# Designing a minibinder against a Streptomyces antimycoticus enoyl-CoA hydratase-related protein

Target sequence: TAGDHAALIWPLLVGMAKTKYYVLTSEKLTGSEAERIGLVSLSVPREQVLPRALEVASQLGRGSQQALRFTKRALNAWLTNAVPQHELSSALEILDFAGADYAEARQAFREKRPVDFPSARTAGGPAN

Starting binder sequence: DDDIRYRVVEFRKGGGRVIVVKITPDDDDDPDNAIYVVAIENDDDDDAFIFIDAKDDDDEVII

The two are predicted to dock like this:
């Protein structure tokens, strides 16, 4: 169950198909790929990140601060549409913590053994 | 024109460095009125990324 903030924002930024892929698989995403799919504004070599961030901030500082503030508030209004989704995700995460898979994860950690999630077992598979 | 204040904060988080440049009109501490330029480096990646105005209430950066 995805209970973090990615479920709130990613569909707006990259669409539902890519959101489901990355969130469910936990696949890592490089900075250049994140820019390509629209998850971040820019991807730059790490040694250039501070100069580029300062350049962007300087450009914003020369603009109309009232226009920027009002534009930010209007754009952020899109984010308020995700509040019901966040509440659902949080409630489902709580249910997940109460389930057998989470209990197995805790038990396997204590016993220093590989996890064997009950929900992943096939019907009629081996049981000890 | 109003004085524009720039503040740069750097800290480490999650195996990388986060750089936040906050742009506010002078004497306005309302975070809804500020603009943030956020840059994130990861120690495992030669690339870093920049985005605008993505900050959560716990000082966590969200995309």
């Amino acid at each position: 169950t995805a209970g973090d903030h990615a479920a709130l924002i990613w569909p707006l930024l990259v669409g539902m198909a890519k959101t489901k892929y990355y969130v469910l698989t936990s696949e890592k995403l490089t900075g250049s790929e994140a820019e390509r799919i629209g998850l971040v504004s820019l991807s730059v070599p790490r040694e250039q990140v501070l100069p580029r961030a300062l350049e962007v901030a300087s450009q914003l500082g020369r603009g109309s601060q009232q226009a920027l503030r009002f534009t930010k508030r209007a754009l952020n209004a899109w984010l308020t549409n995700a509040v019901p989704q966040h509440e659902l995700s949080s409630a489902l995460e709580i249910l997940d913590f109460a389930g057998a898979d989470y209990a197995e994860a805790r038990q396997a950690f204590r016993e220093k053994r590989p996890v064997d999630f009950p929900s992943a077992r096939t019907a009629g598979g081996p049981a000890n | 024109d109003d004085d524009i204040r720039y503040r740069v904060v750097e800290f480490r988080k999650g195996g990388g460095r986060v750089i936040v440049v906050k742009i506010t009109p002078d004497d306005d501490d309302d975070p809804d009125n500020a603009i943030y330029v956020v840059a994130i480096e990861n120690d495992d990646d030669d690339d870093a990324f920049i985005f605008i105005d993505a900050k959560d209430d716990d000082d966590e950066v969200i995309i």

All structures and effects on binding described here are computed predictions, not laboratory measurements.

## The second and fourth strands

The first candidate changes the binder by Ala48→Asp + Phe49→Ala, and predicted binding is weaker. In the starting design, which is the initial reference, Ala48 pairs its backbone with target Val44 and rests on target Val49, while Phe49 lies against target Val40. The candidate cannot be placed on the target with confidence. A charge beside a hydrophobic patch and the loss of a large ring are both plausible causes.

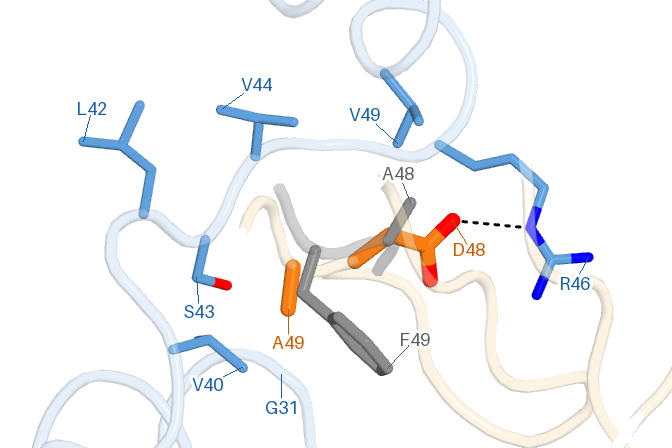
Ala48→Asp + Phe49→Ala near target Val40, Val44 and Val49, with old side chains in gray, new ones in orange and target residues in blue. The close-ups each come from a single predicted structure, whose polar contacts are dashed; the text follows the consensus of the predictions, so the two can differ.

Val21→Ile + Asp58→Glu gives stronger predicted binding and becomes the reference. On the binder's second strand, Val21 touches target Leu54 and Ala57; isoleucine, one carbon larger, also reaches Ala53 on the same helix. Binder position 58 makes no lasting contact in either form, so fuller packing at 21 is the likelier explanation.

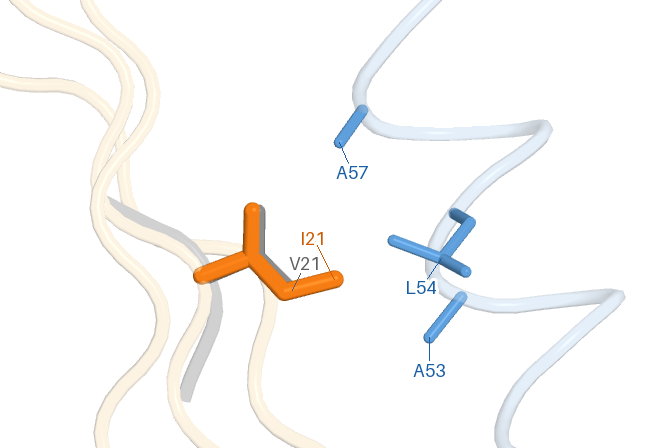
Val21→Ile beside target Ala53, Leu54 and Ala57.

With Ile52→Val + Lys55→Ala, predicted binding strengthens, and both changes carry forward. Binder Ile52 only grazes target Ser41 and Leu60, whereas Val52 makes a backbone hydrogen bond to Ser41. The smaller side chain may let the fourth strand settle closer. Binder Ala55 brushes target Lys72, and removing a positive charge near that lysine could also help.

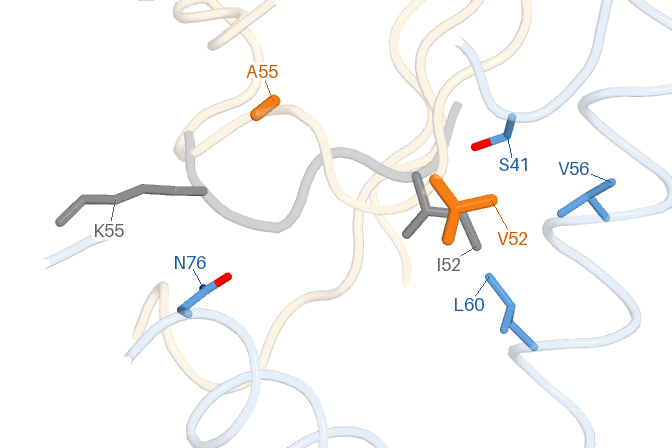
Ile52→Val + Lys55→Ala with target Ser41, Val56, Leu60 and Asn76.

Asp43→Glu + Val52→Asp makes predicted binding far weaker, and the reference stands. Both original residues hydrogen-bond through their backbones, Asp43 to target Arg46 and Val52 to target Ser41, but the candidate has no reliable bound position. Aspartate is a poor strand former and would put a charge near target Val56 and Leu60, making it the more suspect change.

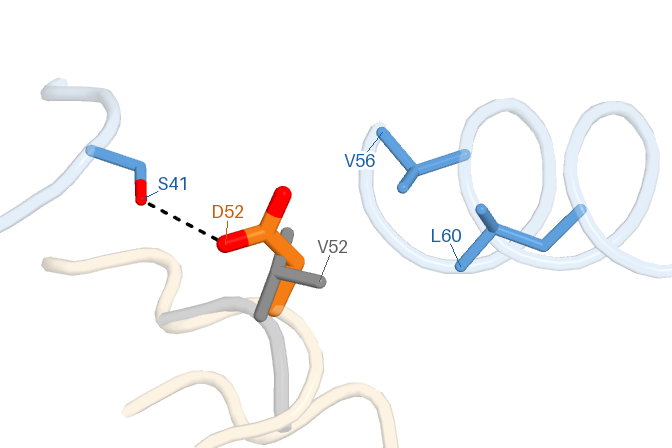
Val52→Asp near target Ser41, Val56 and Leu60.

## Positions facing the target's helices and loops

Predicted binding is far weaker for Ile21→Phe + Asn42→Trp + Asp53→Tyr. In the reference, Ile21 fits against the target helix, Asn42 bonds through its backbone to target Arg46, and Asp53 forms a salt bridge with target Lys72. With aromatic rings at these positions, no dependable complex emerges. Crowding or the missing charge could be responsible.

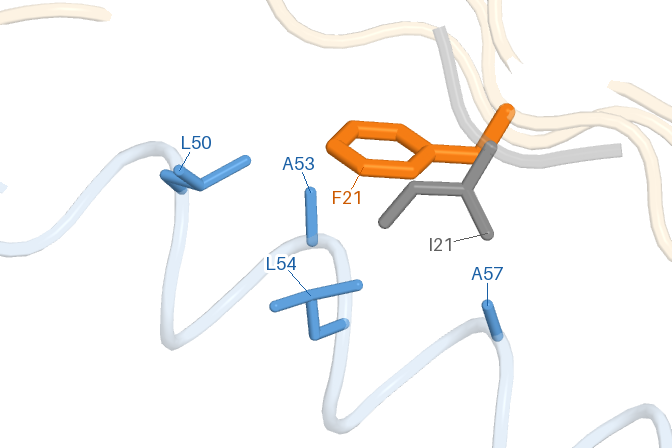
Ile21→Phe beside target Leu50, Ala53, Leu54 and Ala57.

Asp47→Met + Asp53→Trp also leaves predicted binding far weaker. Binder Asp47 normally rests on target Gly31, and the model cannot settle on a placement for the altered binder. Like the previous candidate, this one removes the acid that pairs with target Lys72, though the methionine may contribute too.

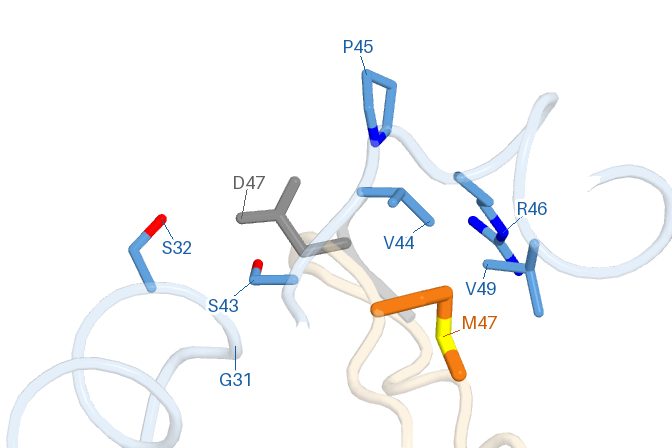
Asp47→Met among target Gly31, Ser32, Ser43, Val44 and Arg46.

Ile21→Leu + Tyr36→Ile sharply weakens predicted binding. The reference has Ile21 against target Ala53, Leu54 and Ala57, with Tyr36 just brushing target Lys72; the candidate's docking is too uncertain to interpret. Leucine matches isoleucine in size but branches farther from the backbone, which may suit this strand less well. Losing the tyrosine could also disturb the binder's fold.

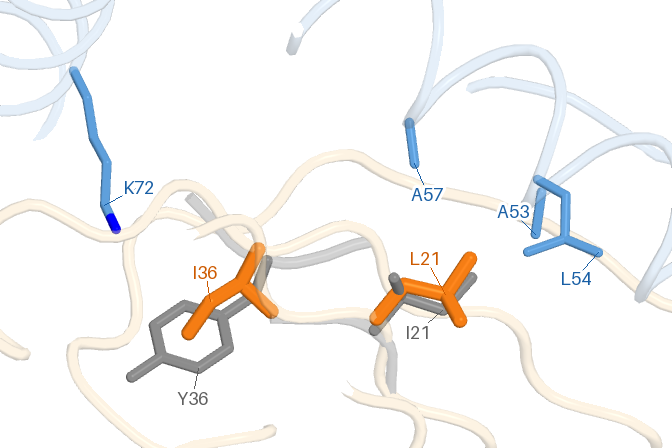
Ile21→Leu + Tyr36→Ile with target Ala53, Leu54, Ala57 and Lys72.

For Phe51→Ala + Asp53→Asn, predicted binding is weaker. Binder position 51 gives up its contact with target Val40 and only skims Ser41. Asn53 still lies against target Lys72 but, being neutral, cannot form the salt bridge. New polar contacts elsewhere, including binder Asp44 with target Lys28, apparently do not compensate.

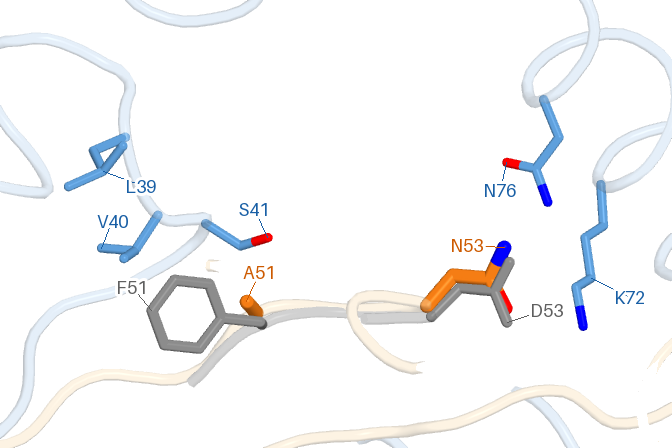
Phe51→Ala + Asp53→Asn near target Val40, Ser41 and Lys72.

Lys13→Arg + Asp46→Pro strengthens predicted binding, making this candidate the reference. Binder position 13 has no persistent target contact, and Pro46 keeps the backbone hydrogen bond that Asp46 makes with target Arg46. The contacts do not explain the gain, though proline may stiffen the loop leading into the fourth strand.

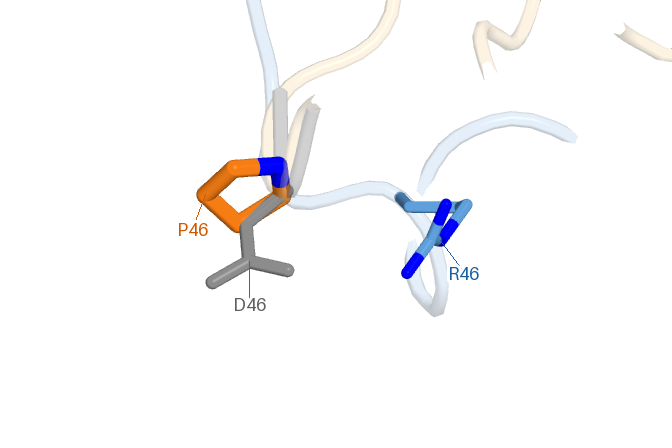
Asp46→Pro beside target Arg46.

Under Ile21→Val + Ala34→Phe, predicted binding becomes much weaker. Valine loses the reach to target Ala53, while Phe34 merely retains alanine's backbone hydrogen bond to target Lys72. A new salt bridge joins binder Asp28 to target Arg69. Since the starting design tolerates valine at 21, the bulky ring may account for part of the drop.

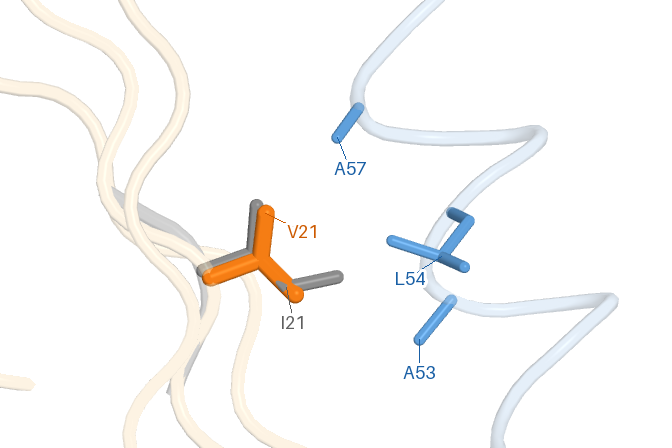
Ile21→Val against target Ala53, Leu54 and Ala57.

Asp47→Lys + Asp53→Gln yields far weaker predicted binding. Lys47 trades contact with target Gly31 for a hydrogen bond to target Ser32 and packing on Val44, and nearby binder Phe49 loses its contacts around Gly31. Gln53 no longer engages the target. Every replacement of binder Asp53 so far accompanies a loss, which suggests its charge matters, although none is tested alone.

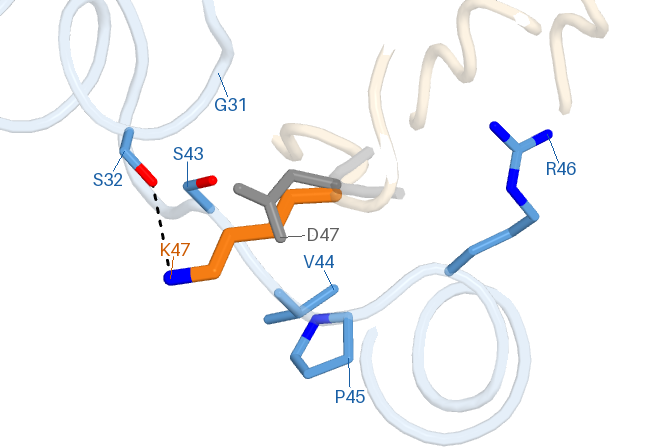
Asp47→Lys near target Gly31, Ser32 and Val44.

Predicted binding weakens with Tyr6→Ile + Ile21→Val + Ala48→Gly. Binder Ile6 scarcely reaches target Ala57 and Ser58, where tyrosine packs, and Val21 again misses target Ala53. Gly48 keeps its backbone pairing with target Val44 and adds a bond to Ser43, but neither it nor binder Ile50 now touches target Val49. The combined thinning of hydrophobic contact probably explains the result.

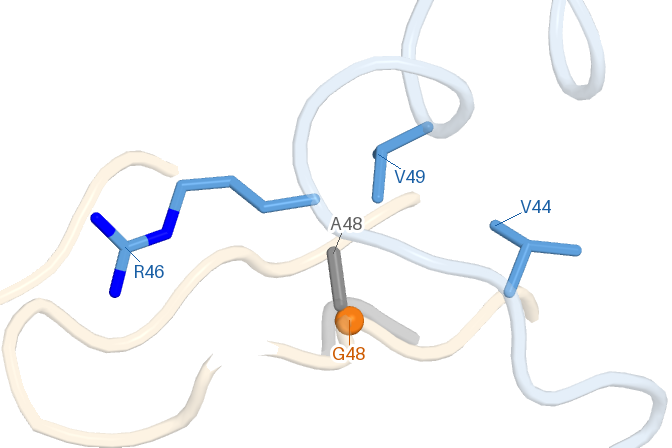
Ala48→Gly with target Val44, Arg46 and Val49.

## The Arg69 edge and the strand pairing

Pro25→Glu + Phe51→Ala produces stronger predicted binding, and the reference takes both changes. Binder Pro25 hardly touches target Arg69; glutamate forms a salt bridge with it and lies along target Gln65, the likely source of the gain. Ala51 keeps contact with target Val40 this time. The ring thus seems dispensable, pointing to Asp53→Asn as the costlier change in the earlier pairing.

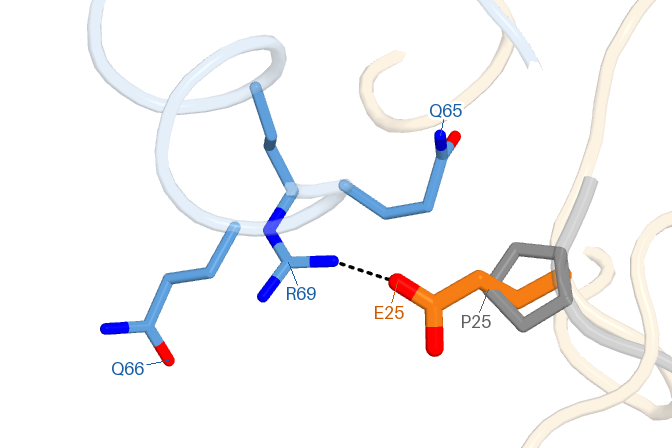
Pro25→Glu beside target Gln65, Gln66 and Arg69.

With Tyr6→Ile + Asp47→Val + Phe49→Val, predicted binding is stronger, and this becomes the reference. Binder Val47 turns aspartate's glancing contacts into packing on target Gly31 and Ser43. Binder Val49 keeps phenylalanine's contacts with target Gly31 and Val40 and adds Ser43. Valine favors strand geometry, so these changes may firm up the pairing with the target's strand. Binder Ile6 makes less contact than tyrosine and may simply be tolerated.

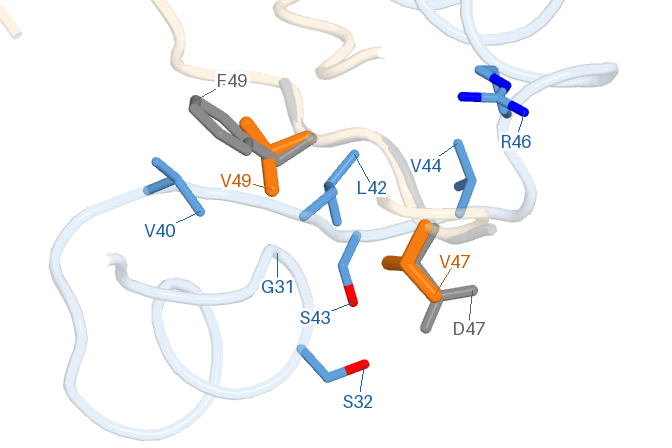
Asp47→Val + Phe49→Val near target Gly31, Val40 and Ser43.

Asp32→Ser + Ala51→Phe + Val52→Ile weakens predicted binding. Ser32 gains a backbone hydrogen bond to target Lys72, and Phe51 touches target Val40 just as alanine does. Ile52, however, loses the backbone bond to target Ser41, and binder Val49 slips off target Ser43. This agrees with the earlier suggestion that valine at 52 lets the strand sit closer.

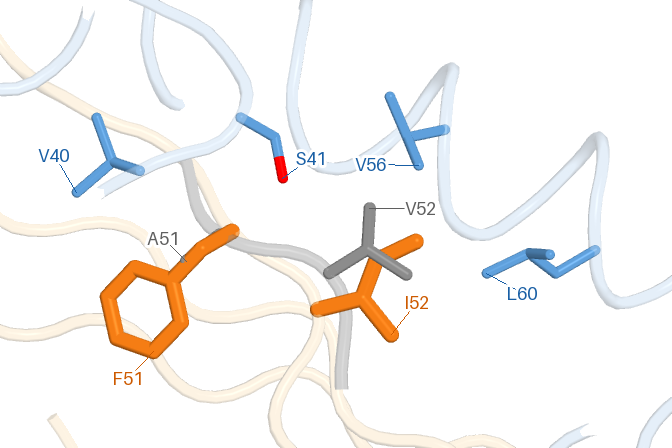
Ala51→Phe + Val52→Ile with target Val40, Ser41, Val56 and Leu60.

Predicted binding turns far weaker after Val47→Lys + Ala48→Tyr. Lysine leaves target Gly31 and Ser43 for Pro45. Tyrosine keeps alanine's contacts and adds a backbone bond to target Ser43, but binder Glu41 and Pro46 both lose their hold on target Arg46. The larger side chains may push the adjoining loop out of place.

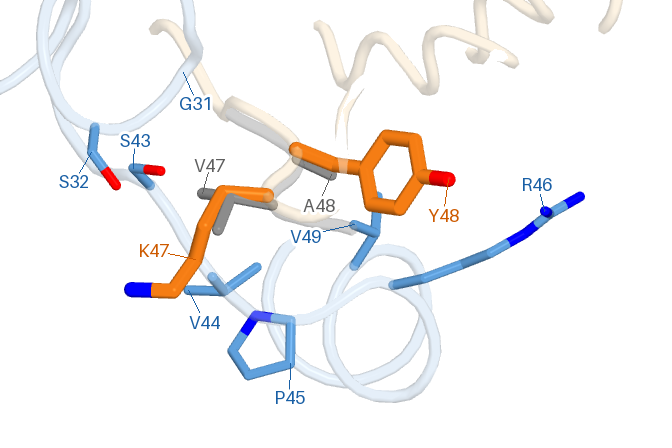
Val47→Lys + Ala48→Tyr among target Gly31, Ser43, Val44, Pro45 and Arg46.

## The margins of the interface

Ile4→Val + Ala48→Gly leaves predicted binding essentially unchanged, so the reference stays. Val4 touches target Gly61 and Gln65 as isoleucine does. Gly48 preserves the backbone pairing with target Val44 while giving up packing on target Arg46 and Val49. The backbone at 48 therefore seems more important than the methyl group, and the earlier glycine candidate may owe more of its loss to Ile21→Val.

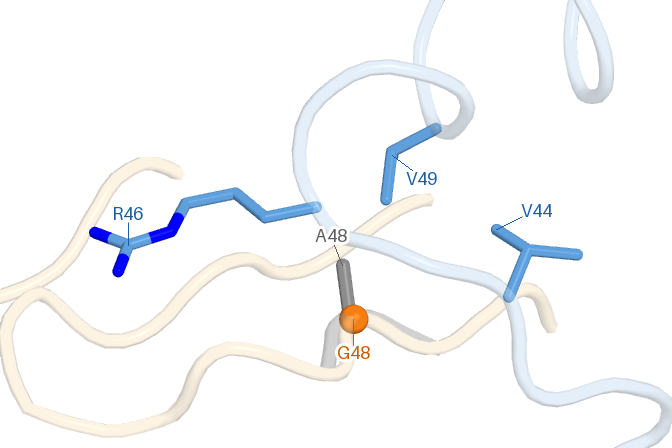
Ala48→Gly beside target Val44, Arg46 and Val49.

For Ile35→Gln + Asn42→Asp, predicted binding is about the same, and neither change is kept. Gln35 holds on to target Leu68 but not Lys72, and binder Ile23 loses target Leu60. Asp42 retains the backbone bond to target Arg46 and adds a salt bridge with target Lys28. The new charge pair may offset the lost packing.

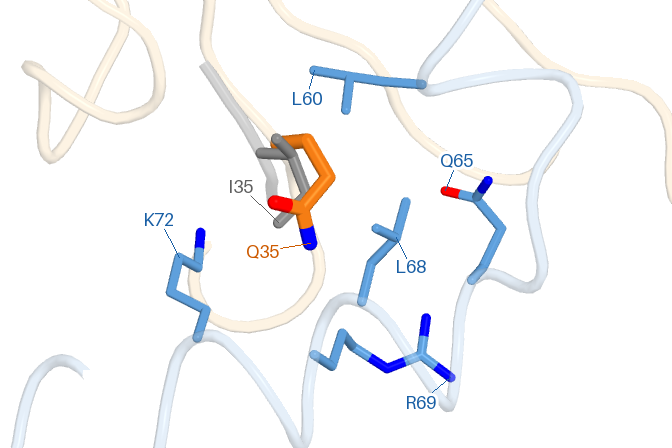
Ile35→Gln near target Leu60, Leu68 and Lys72.

## The complete interface

The best design overall is the reference that results from Tyr6→Ile + Asp47→Val + Phe49→Val. It also carries Lys13→Arg, Val21→Ile, Pro25→Glu, Asp46→Pro, Phe51→Ala, Ile52→Val, Lys55→Ala and Asp58→Glu. Its predicted binding is far stronger than the starting design's, and its interface is modelled with confidence.

Final binder sequence: DDDIRIRVVEFRRGGGRVIVIKITEDDDDDPDNAIYVVAIENDDDPVAVIAVDAADDEDEVII

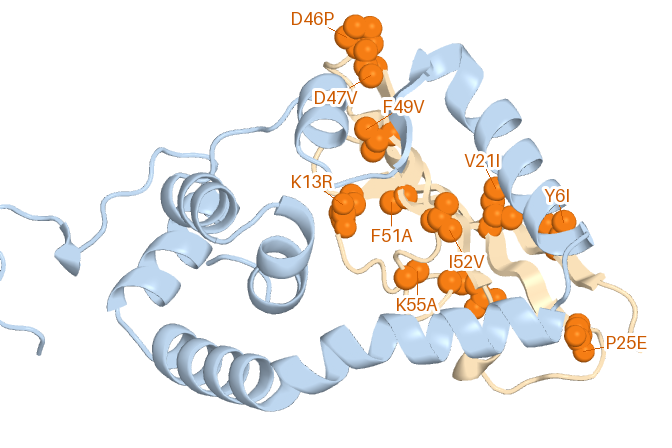
The whole final complex, with the target in pale blue, the binder in pale orange and side chains that differ from the start as orange spheres.

The predictions favor a binder strand that pairs with target Ser41 through Val44 and carries compact, nonpolar side chains: valine at binder positions 47, 49 and 52, and a small residue at 48. Binder Ile50 combines backbone bonds with packing on the neighboring target helix, though it is never varied. Alanine suffices at binder position 51.

Across the target helix from Leu50 to Gly61, the modelled interface rests on branched hydrophobic residues at binder positions 4, 19, 21, 23 and 37. At 21, isoleucine fares best, apparently because it reaches target Ala53. Around this core, the predictions favor acids facing the target's basic residues: binder Asp53 for Lys72, Glu25 for Arg69 and, less directly tested, Asp44 for Lys28. The binder loop ending in Pro46 holds target Arg46 through backbone bonds.

The predictions argue against removing the binder's charge at 53, placing aspartate at 48 or 52, lysine at 47, or aromatic rings at 21, 34 or 48. Because every candidate combines changes, these preferences are inferences, firmest where the same pattern recurs with different partners.